Side-chain edits to an antibody Fv modelled against muconolactone delta-isomerase

The binder covered a patch of helix, loop and strand on muconolactone delta-isomerase from Sphingomonadaceae, where acidic side chains lay among glutamines and nonpolar residues. All structures and binding effects described here were computed, not measured, and may be mistaken.

Target sequence: MDFMVEMEIGVPPDLDAETLADLTRRERERAVEIFEAGDFFQQVWVVPGQRSRIMICSAADAKELHETFQSLPAFPWCRFKVSPLIGQAPGAPICPVD

Starting Fv: VH: QVQLKQSGPGLVQPSQSLSITCTVSGFSFTNRNLHWVRQSPGKGLEWLGLIIFFGYTKYSPAFISRLSISEDNSKSQVFFKMNSLQADDTAIYFCARFARGGGRGSFAYWGQGTSVTVSS VL: DIVMTQSQKFMSTTVGDRVSITCKASQNVKDYLAWYQQKPGQSPKLLIYSASKRYTGVPDRFTGSGSGTDFTLTISNMQSEDLADYFCQQGYKSAPWTFGGGTKLEIK

The two are predicted to dock like this:
Amino acid sequence: MDFMVEMEIGVPPDLDAETLADLTRRERERAVEIFEAGDFFQQVWVVPGQRSRIMICSAADAKELHETFQSLPAFPWCRFKVSPLIGQAPGAPICPVD
Amino acid sequence: QVQLKQSGPGLVQPSQSLSITCTVSGFSFTNRNLHWVRQSPGKGLEWLGLIIFFGYTKYSPAFISRLSISEDNSKSQVFFKMNSLQADDTAIYFCARFARGGGRGSFAYWGQGTSVTVSS
Amino acid sequence: DIVMTQSQKFMSTTVGDRVSITCKASQNVKDYLAWYQQKPGQSPKLLIYSASKRYTGVPDRFTGSGSGTDFTLTISNMQSEDLADYFCQQGYKSAPWTFGGGTKLEIK
Repeated sequence: MDFMVEMEIGVPPDLDAETLADLTRRERERAVEIFEAGDFFQQVWVVPGQRSRIMICSAADAKELHETFQSLPAFPWCRFKVSPLIGQAPGAPICPVD
Repeated sequence: QVQLKQSGPGLVQPSQSLSITCTVSGFSFTNRNLHWVRQSPGKGLEWLGLIIFFGYTKYSPAFISRLSISEDNSKSQVFFKMNSLQADDTAIYFCARFARGGGRGSFAYWGQGTSVTVSS
Repeated sequence: DIVMTQSQKFMSTTVGDRVSITCKASQNVKDYLAWYQQKPGQSPKLLIYSASKRYTGVPDRFTGSGSGTDFTLTISNMQSEDLADYFCQQGYKSAPWTFGGGTKLEIK
């Protein structure tokens, strides 16, 4: 299944620089593991001027998608908005009237 | 559909470099998560390295000193370069891609292979 | 590295038979196990992923079973086009991804 995911991150403003650097390092390491373990991330965009990402993700189901995000060290400070996607065949109407 | 088409030389002299290009065609050019795998009579199938969407690369420890993987997204191409070839590097070299999510690290897409002989 | 062992390099069979090919991992790989078919001069073809799931277009006569360290590919009602090499591969956690040595099916 494919999913469009909008992610925002807001870490506590009182995190010291050392803790923030460690979190960033652990987050990067886990993201690389997810890339290596499967073809989960299909596309990832930085949104200019925001602490956010827009992503296309692929997972077996919504449970696998959720568990993958839960495995990220920064998950407690992330907000995810998930839209499940289905493919549209060529020739189907763009505006579905039925 | 994703298709992987390989090009490169079949005969290489000892101590020279091998270069193979994998051209990706299909629906998405922005996600070129590709792996390189070789097949030899002595060692069978061996994973060599990967490149993922952000240009991140990882190499098998056995090859890290002489292997380089790069990409040109404008041409939908991934480049494999291996230096200092010896006779035991004679093999068929493949580019390959994992099945989409839920595939558990399985290679669903393979190039046709590039047969490489290192002459003595 | 996780070592993948296929103890049988060759197996003799006849058309219509049931054939079982085994694969053993040196450590627990859960269900991160794939099976491939390869014919001479061709690239590997994915048959089974996630230990037991058939890839698109793979006939029902191919079944994968097992988890953890012990895995089996079974071909029921063997066909002549099924004569090939068969490889297992683990995809667990992180690279390197490792392959079994292969099992070649032969006609008796």

Binder residues are marked HC (heavy chain) or LC (light chain) and numbered sequentially along each chain. The starting Fv served as the first lead.

1. The first design combined HC S28D, N31T and G105A. The serine had no steady contact, the asparagine hydrogen-bonded to target Q42 and the F41 backbone, and the glycine grazed target A37. The edits seemed to diminish predicted affinity and were dropped. HC D28 brushed target Q42 and HC A105 bonded to the target A37 backbone, but HC T31 made no lasting contact and HC G101 released target S58. The lost hydrogen bonds probably outweighed the gains.

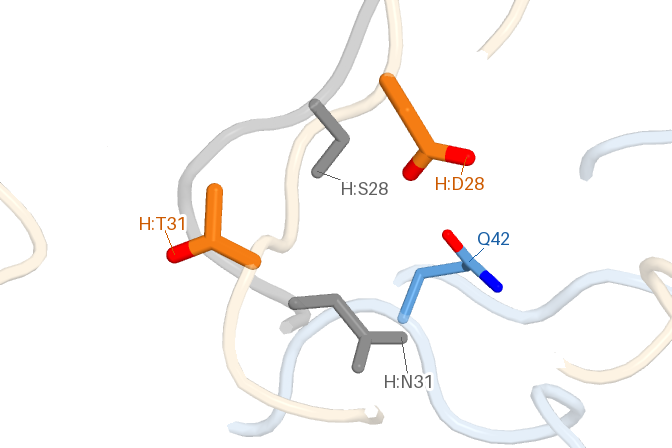
HC N31T and S28D near target Q42, with the old binder laid onto the new pose, old side chains gray, new ones orange and target residues blue. These views use one predicted model apiece and draw its polar contacts as dashes; the text goes by what most predictions agree on, which may be fewer bonds.

2. HC I52L changed a residue that rested against target F35. This binder was predicted to engage the target about as tightly as the current lead, which stayed in place. Leucine met the same ring, suggesting that either branched hydrocarbon suited the site.

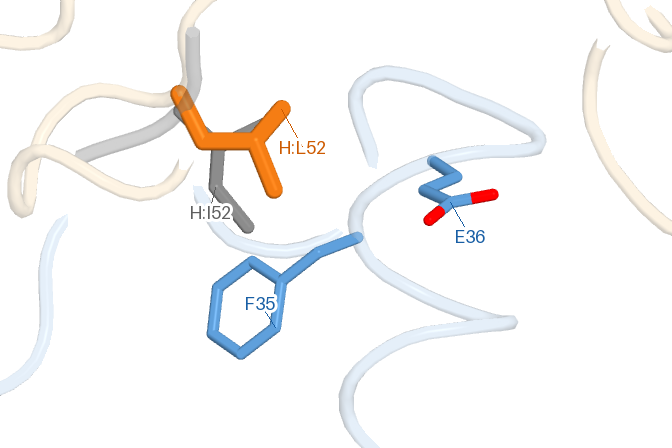
HC I52L with target F35 and E36.

3. HC K58R was paired with LC A95P. The lysine formed a salt bridge with target E36, which the alanine scarcely reached. As a result of the pair, predicted affinity was gained, and this design became the current lead. Arginine kept the bridge, while proline settled against the same glutamate. Either the broader charged group or the rigid ring could have helped.

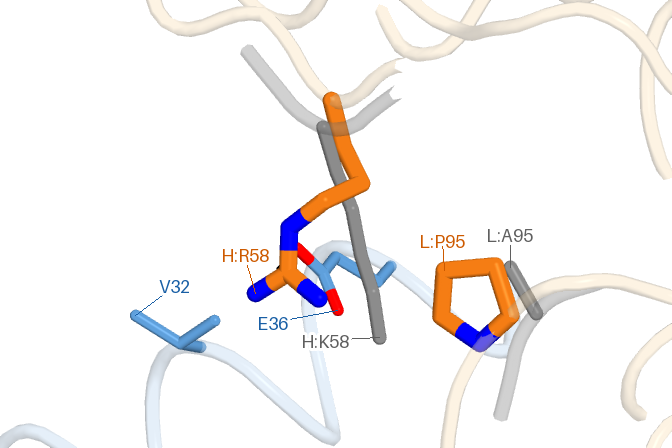
HC K58R and LC A95P with target V32 and E36.

4. HC F53L replaced a ring that skimmed target Q42 and Q43. It seemed to leave modelled affinity intact, and the current lead was retained. Leucine lay more snugly against both glutamines and reached target F35, but the extra packing brought no evident advantage.

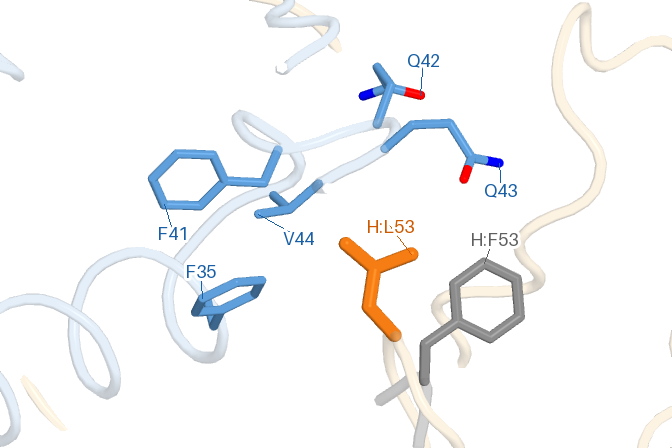
HC F53L with target F35 and F41 through V44.

5. HC Y56N, R58V and R104L were made together. The tyrosine hydrogen-bonded to and leaned on target E36, HC R58 paired with its charge, and HC R104 by now only brushed target A37. The binder was predicted to engage far less tightly than the current lead and was discarded. It could not be placed reliably on the target, plausibly because the glutamate's partners had become too short or uncharged.

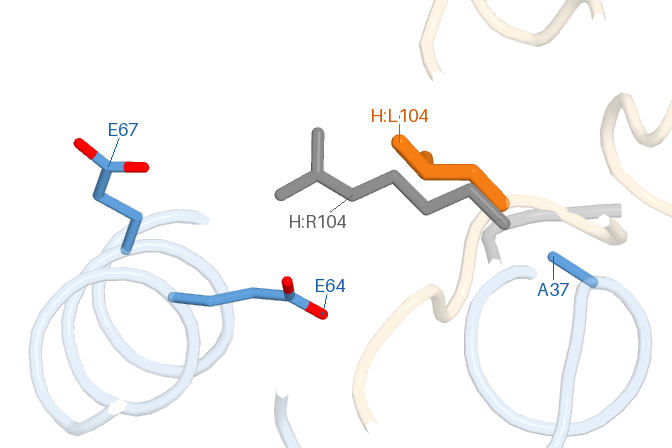
HC R104L with target A37, E64 and E67.

6. This design carried HC F27Y, HC F29L and LC P95V. HC F27 had no stable contact, HC F29 lay against target Q42 and I56, and the proline against target E36. With these edits, computed affinity declined, so none was kept. HC Y27 grazed target D2, HC L29 met target D2 and I56, and the valine hardly reached target E36. Looser packing at the glutamate may have contributed, although the HC edits could also have been responsible.

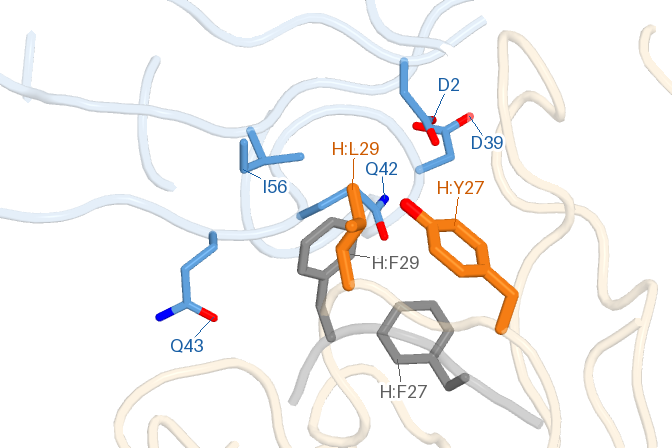
HC F29L and F27Y with target D2, D39, Q42, Q43 and I56.

7. HC I52L and F53L returned alongside LC W97F. The isoleucine contacted target F35, the phenylalanine skimmed target Q42 and Q43, and the tryptophan covered target E36 and A37. The combination seemed to enhance predicted affinity and became the current lead. HC L52 spanned target F35 and E36, HC L53 fitted against both glutamines, and LC F97 preserved the tryptophan's contacts. Each leucine had been neutral alone, so the gain may have come from the smaller aromatic ring or from the side chains fitting better together.

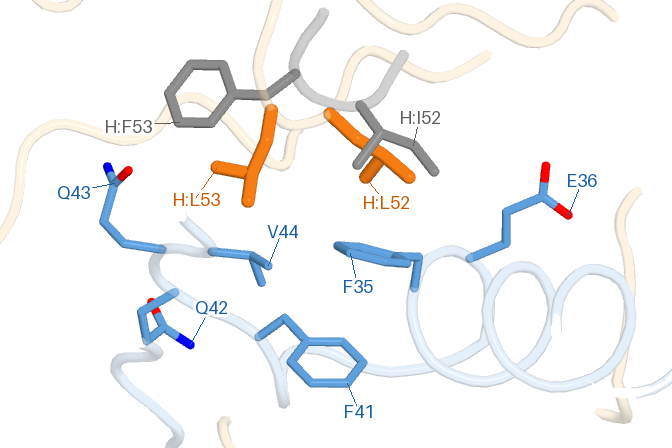
HC F53L and I52L with target F35, E36 and F41 through V44.

8. HC Y56A and LC P95E altered residues that both packed against target E36, the tyrosine also hydrogen-bonding to it. This binder was expected to hold the target far less tightly than the current lead and was set aside. No dependable pose emerged. Removing a hydrogen-bond donor and placing a negative charge beside the glutamate were both plausible causes.

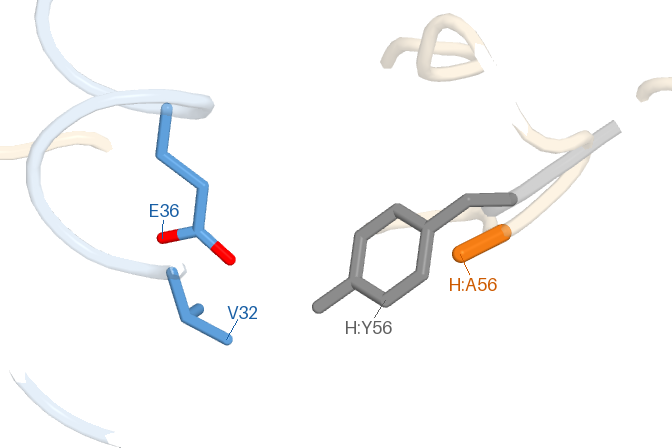
HC Y56A with target V32 and E36.

9. HC G103F accompanied LC K93H and P95K. The glycine lightly touched target A37 and G38, the lysine lay along target E33, and the proline met target E36. As a result, much predicted affinity was lost, and the current lead stood. The binding geometry was uncertain. A bulky ring may have disrupted the glycine-rich HC loop, but its effect could not be separated from the LC changes.

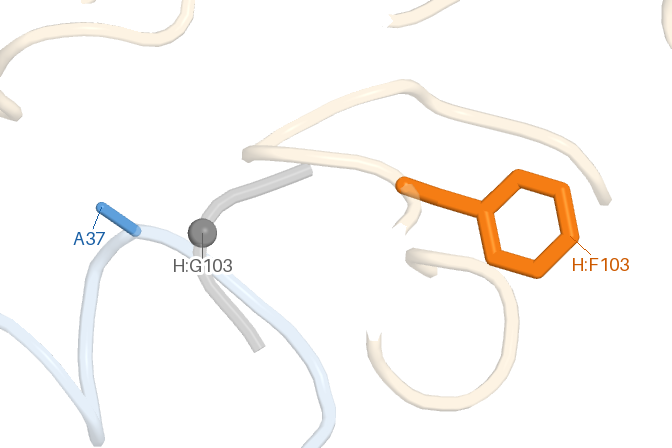
HC G103F near target A37, with the variant laid onto the earlier design's pose.

10. HC F29Y, R58K and F98Y changed residues that respectively touched target I56, formed a salt bridge with target E36, and covered target A37 and G38. They seemed to diminish modelled affinity sharply and were rejected. Yet the tyrosines added hydrogen bonds to target D2 and the E36 backbone, and lysine kept the bridge. Elsewhere, despite other gains, HC L50 left target E36, LC K93 left target E33, and HC R97 lost its bond to target Q42. These mixed changes did not readily explain so large a decline.

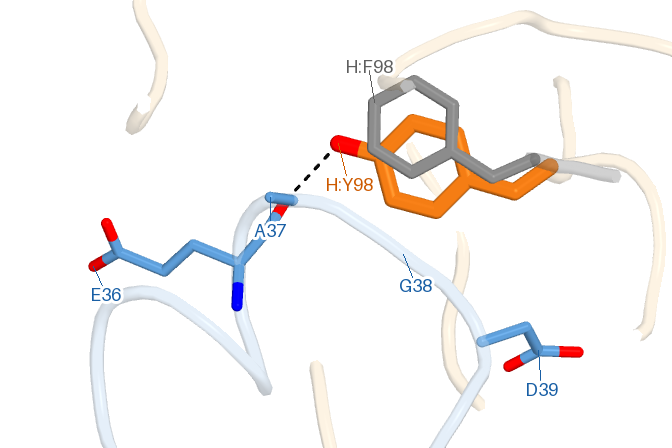
HC F98Y with target E36 through D39.

11. HC F54L and Y56F were combined with LC S94D. HC F54 grazed target Q43 and V44, while the tyrosine bonded to target E36 and the serine just reached it. The binder was predicted to engage much more weakly than the current lead and was not pursued. Its position on the target was unresolved. Losing the tyrosine hydroxyl, or bringing an aspartate near the glutamate, could have destabilized the site.

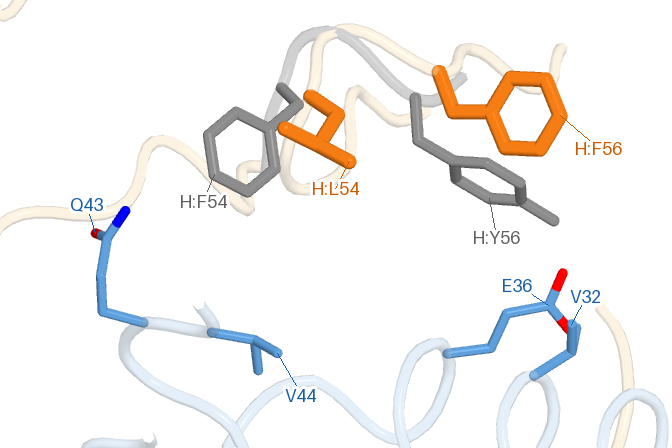
HC Y56F and F54L with target V32, E36, Q43 and V44.

12. The next design bore HC N31L, HC Y56H and LC F97N. The asparagine hydrogen-bonded to target Q42, the tyrosine bonded to and packed against target E36, and the phenylalanine covered target E36 and A37. Computed affinity fell steeply as a result, leaving the current lead unchanged. Leucine offered only packing, histidine kept the hydrogen bond without the packing, and LC N97 had no steady contact. Swapping polar and nonpolar character probably suited these sites poorly, though no edit could be singled out.

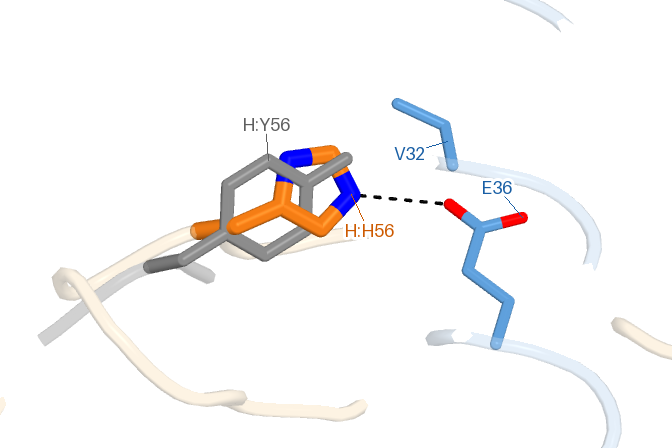
HC Y56H with target V32 and E36.

13. LC G91L added a side chain where glycine had only brushed target A37. It seemed to enhance predicted affinity and was carried into the current lead. The leucine itself still made only glancing contact, which did not explain the gain. However, HC N31 gained hydrogen bonds to target D39 and the F41 backbone, and HC R100 settled against target Q42, while HC N33 and R97 lost bonds to target D39 and Q42, respectively. The added bulk may have acted indirectly, by repositioning neighbouring loops.

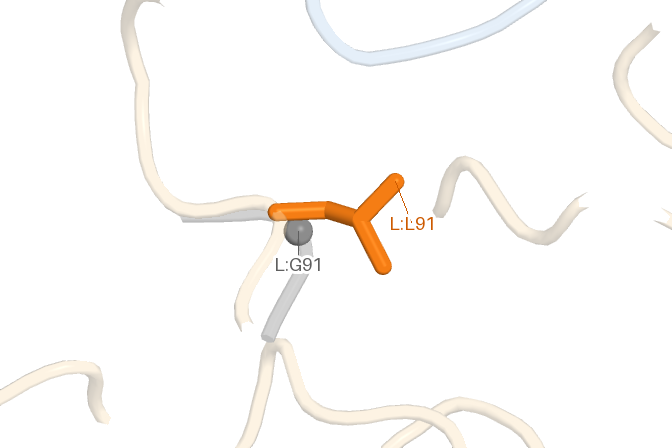
LC G91L, with no target residue close enough to be drawn.

14. HC T30N and A99Q were joined by LC K93R. The threonine and alanine lightly touched target Q42 and D39, respectively, and the lysine rested on target E33. This binder was modelled as engaging far less tightly than the current lead and was dropped. Without a trustworthy pose the cause remained open, though the larger side chains may have crowded the interface.

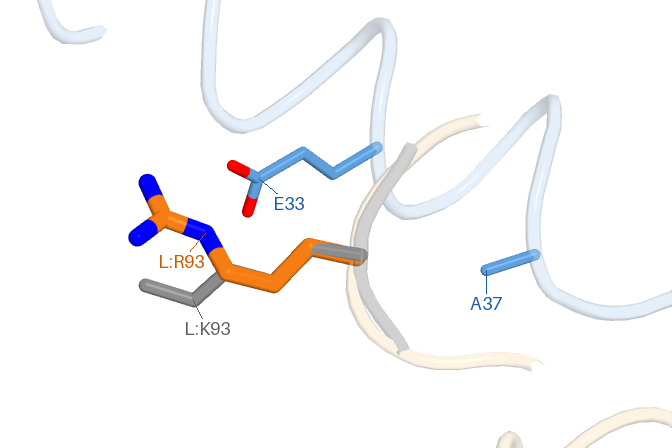
LC K93R near target E33 and A37, with the variant laid onto the earlier design's pose.

15. HC A99Q and LC K93R were tried with HC R32L. The alanine grazed target D39, the lysine contacted target E33, and HC R32 had no steady partner on the target. Much predicted affinity was again lost, and the edits were not kept. Once more the binder could not be placed with confidence. The repetition cast suspicion on the shared edits without distinguishing between them.

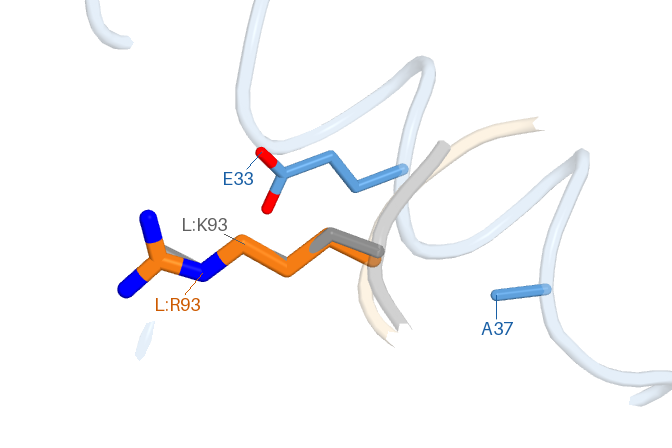
LC K93R in this variant, laid onto the earlier design's pose beside target E33 and A37.

Design 13 was the best overall, carrying HC I52L, F53L and K58R with LC G91L, A95P and W97F. It was predicted to bind far better than the starting Fv, and its interface was modelled with confidence.

Final Fv: VH: QVQLKQSGPGLVQPSQSLSITCTVSGFSFTNRNLHWVRQSPGKGLEWLGLILLFGYTRYSPAFISRLSISEDNSKSQVFFKMNSLQADDTAIYFCARFARGGGRGSFAYWGQGTSVTVSS VL: DIVMTQSQKFMSTTVGDRVSITCKASQNVKDYLAWYQQKPGQSPKLLIYSASKRYTGVPDRFTGSGSGTDFTLTISNMQSEDLADYFCQQLYKSPPFTFGGGTKLEIK

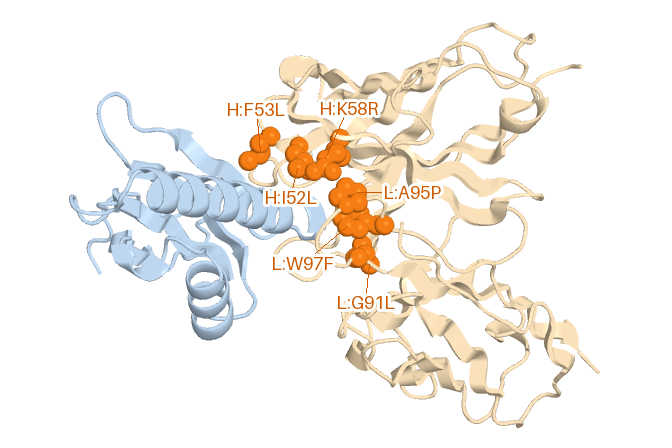
The whole final complex, with the target pale blue, the binder pale orange and side chains that differ from the start as orange spheres.

The predictions favored a binder that surrounded target E36 with both polar partners and packing: arginine at HC 58 for charge, tyrosine at HC 56 for a hydrogen bond, leucines at HC 50 and 52, proline at LC 95 and phenylalanine at LC 97. Leucine also suited HC 53, beside target Q43, and LC 91, the only position where a lone edit improved predicted binding. Elsewhere, HC R97 and R100 paired with target D39 and D2, respectively, although neither was varied. HC N31 supplied a hydrogen-bonding amide, HC F98 covered target A37 and G38, and LC K93 lay along target E33. The glycines at HC 101 to 103 and 105 bonded to the target through their backbone.

The predictions disfavored designs that replaced HC Y56, N31 or F98, removed LC P95, put acidic residues near target E36, or enlarged HC A99 or G103 while changing LC K93. Each of these cautions rested on combined edits, so none established the cost of a substitution on its own.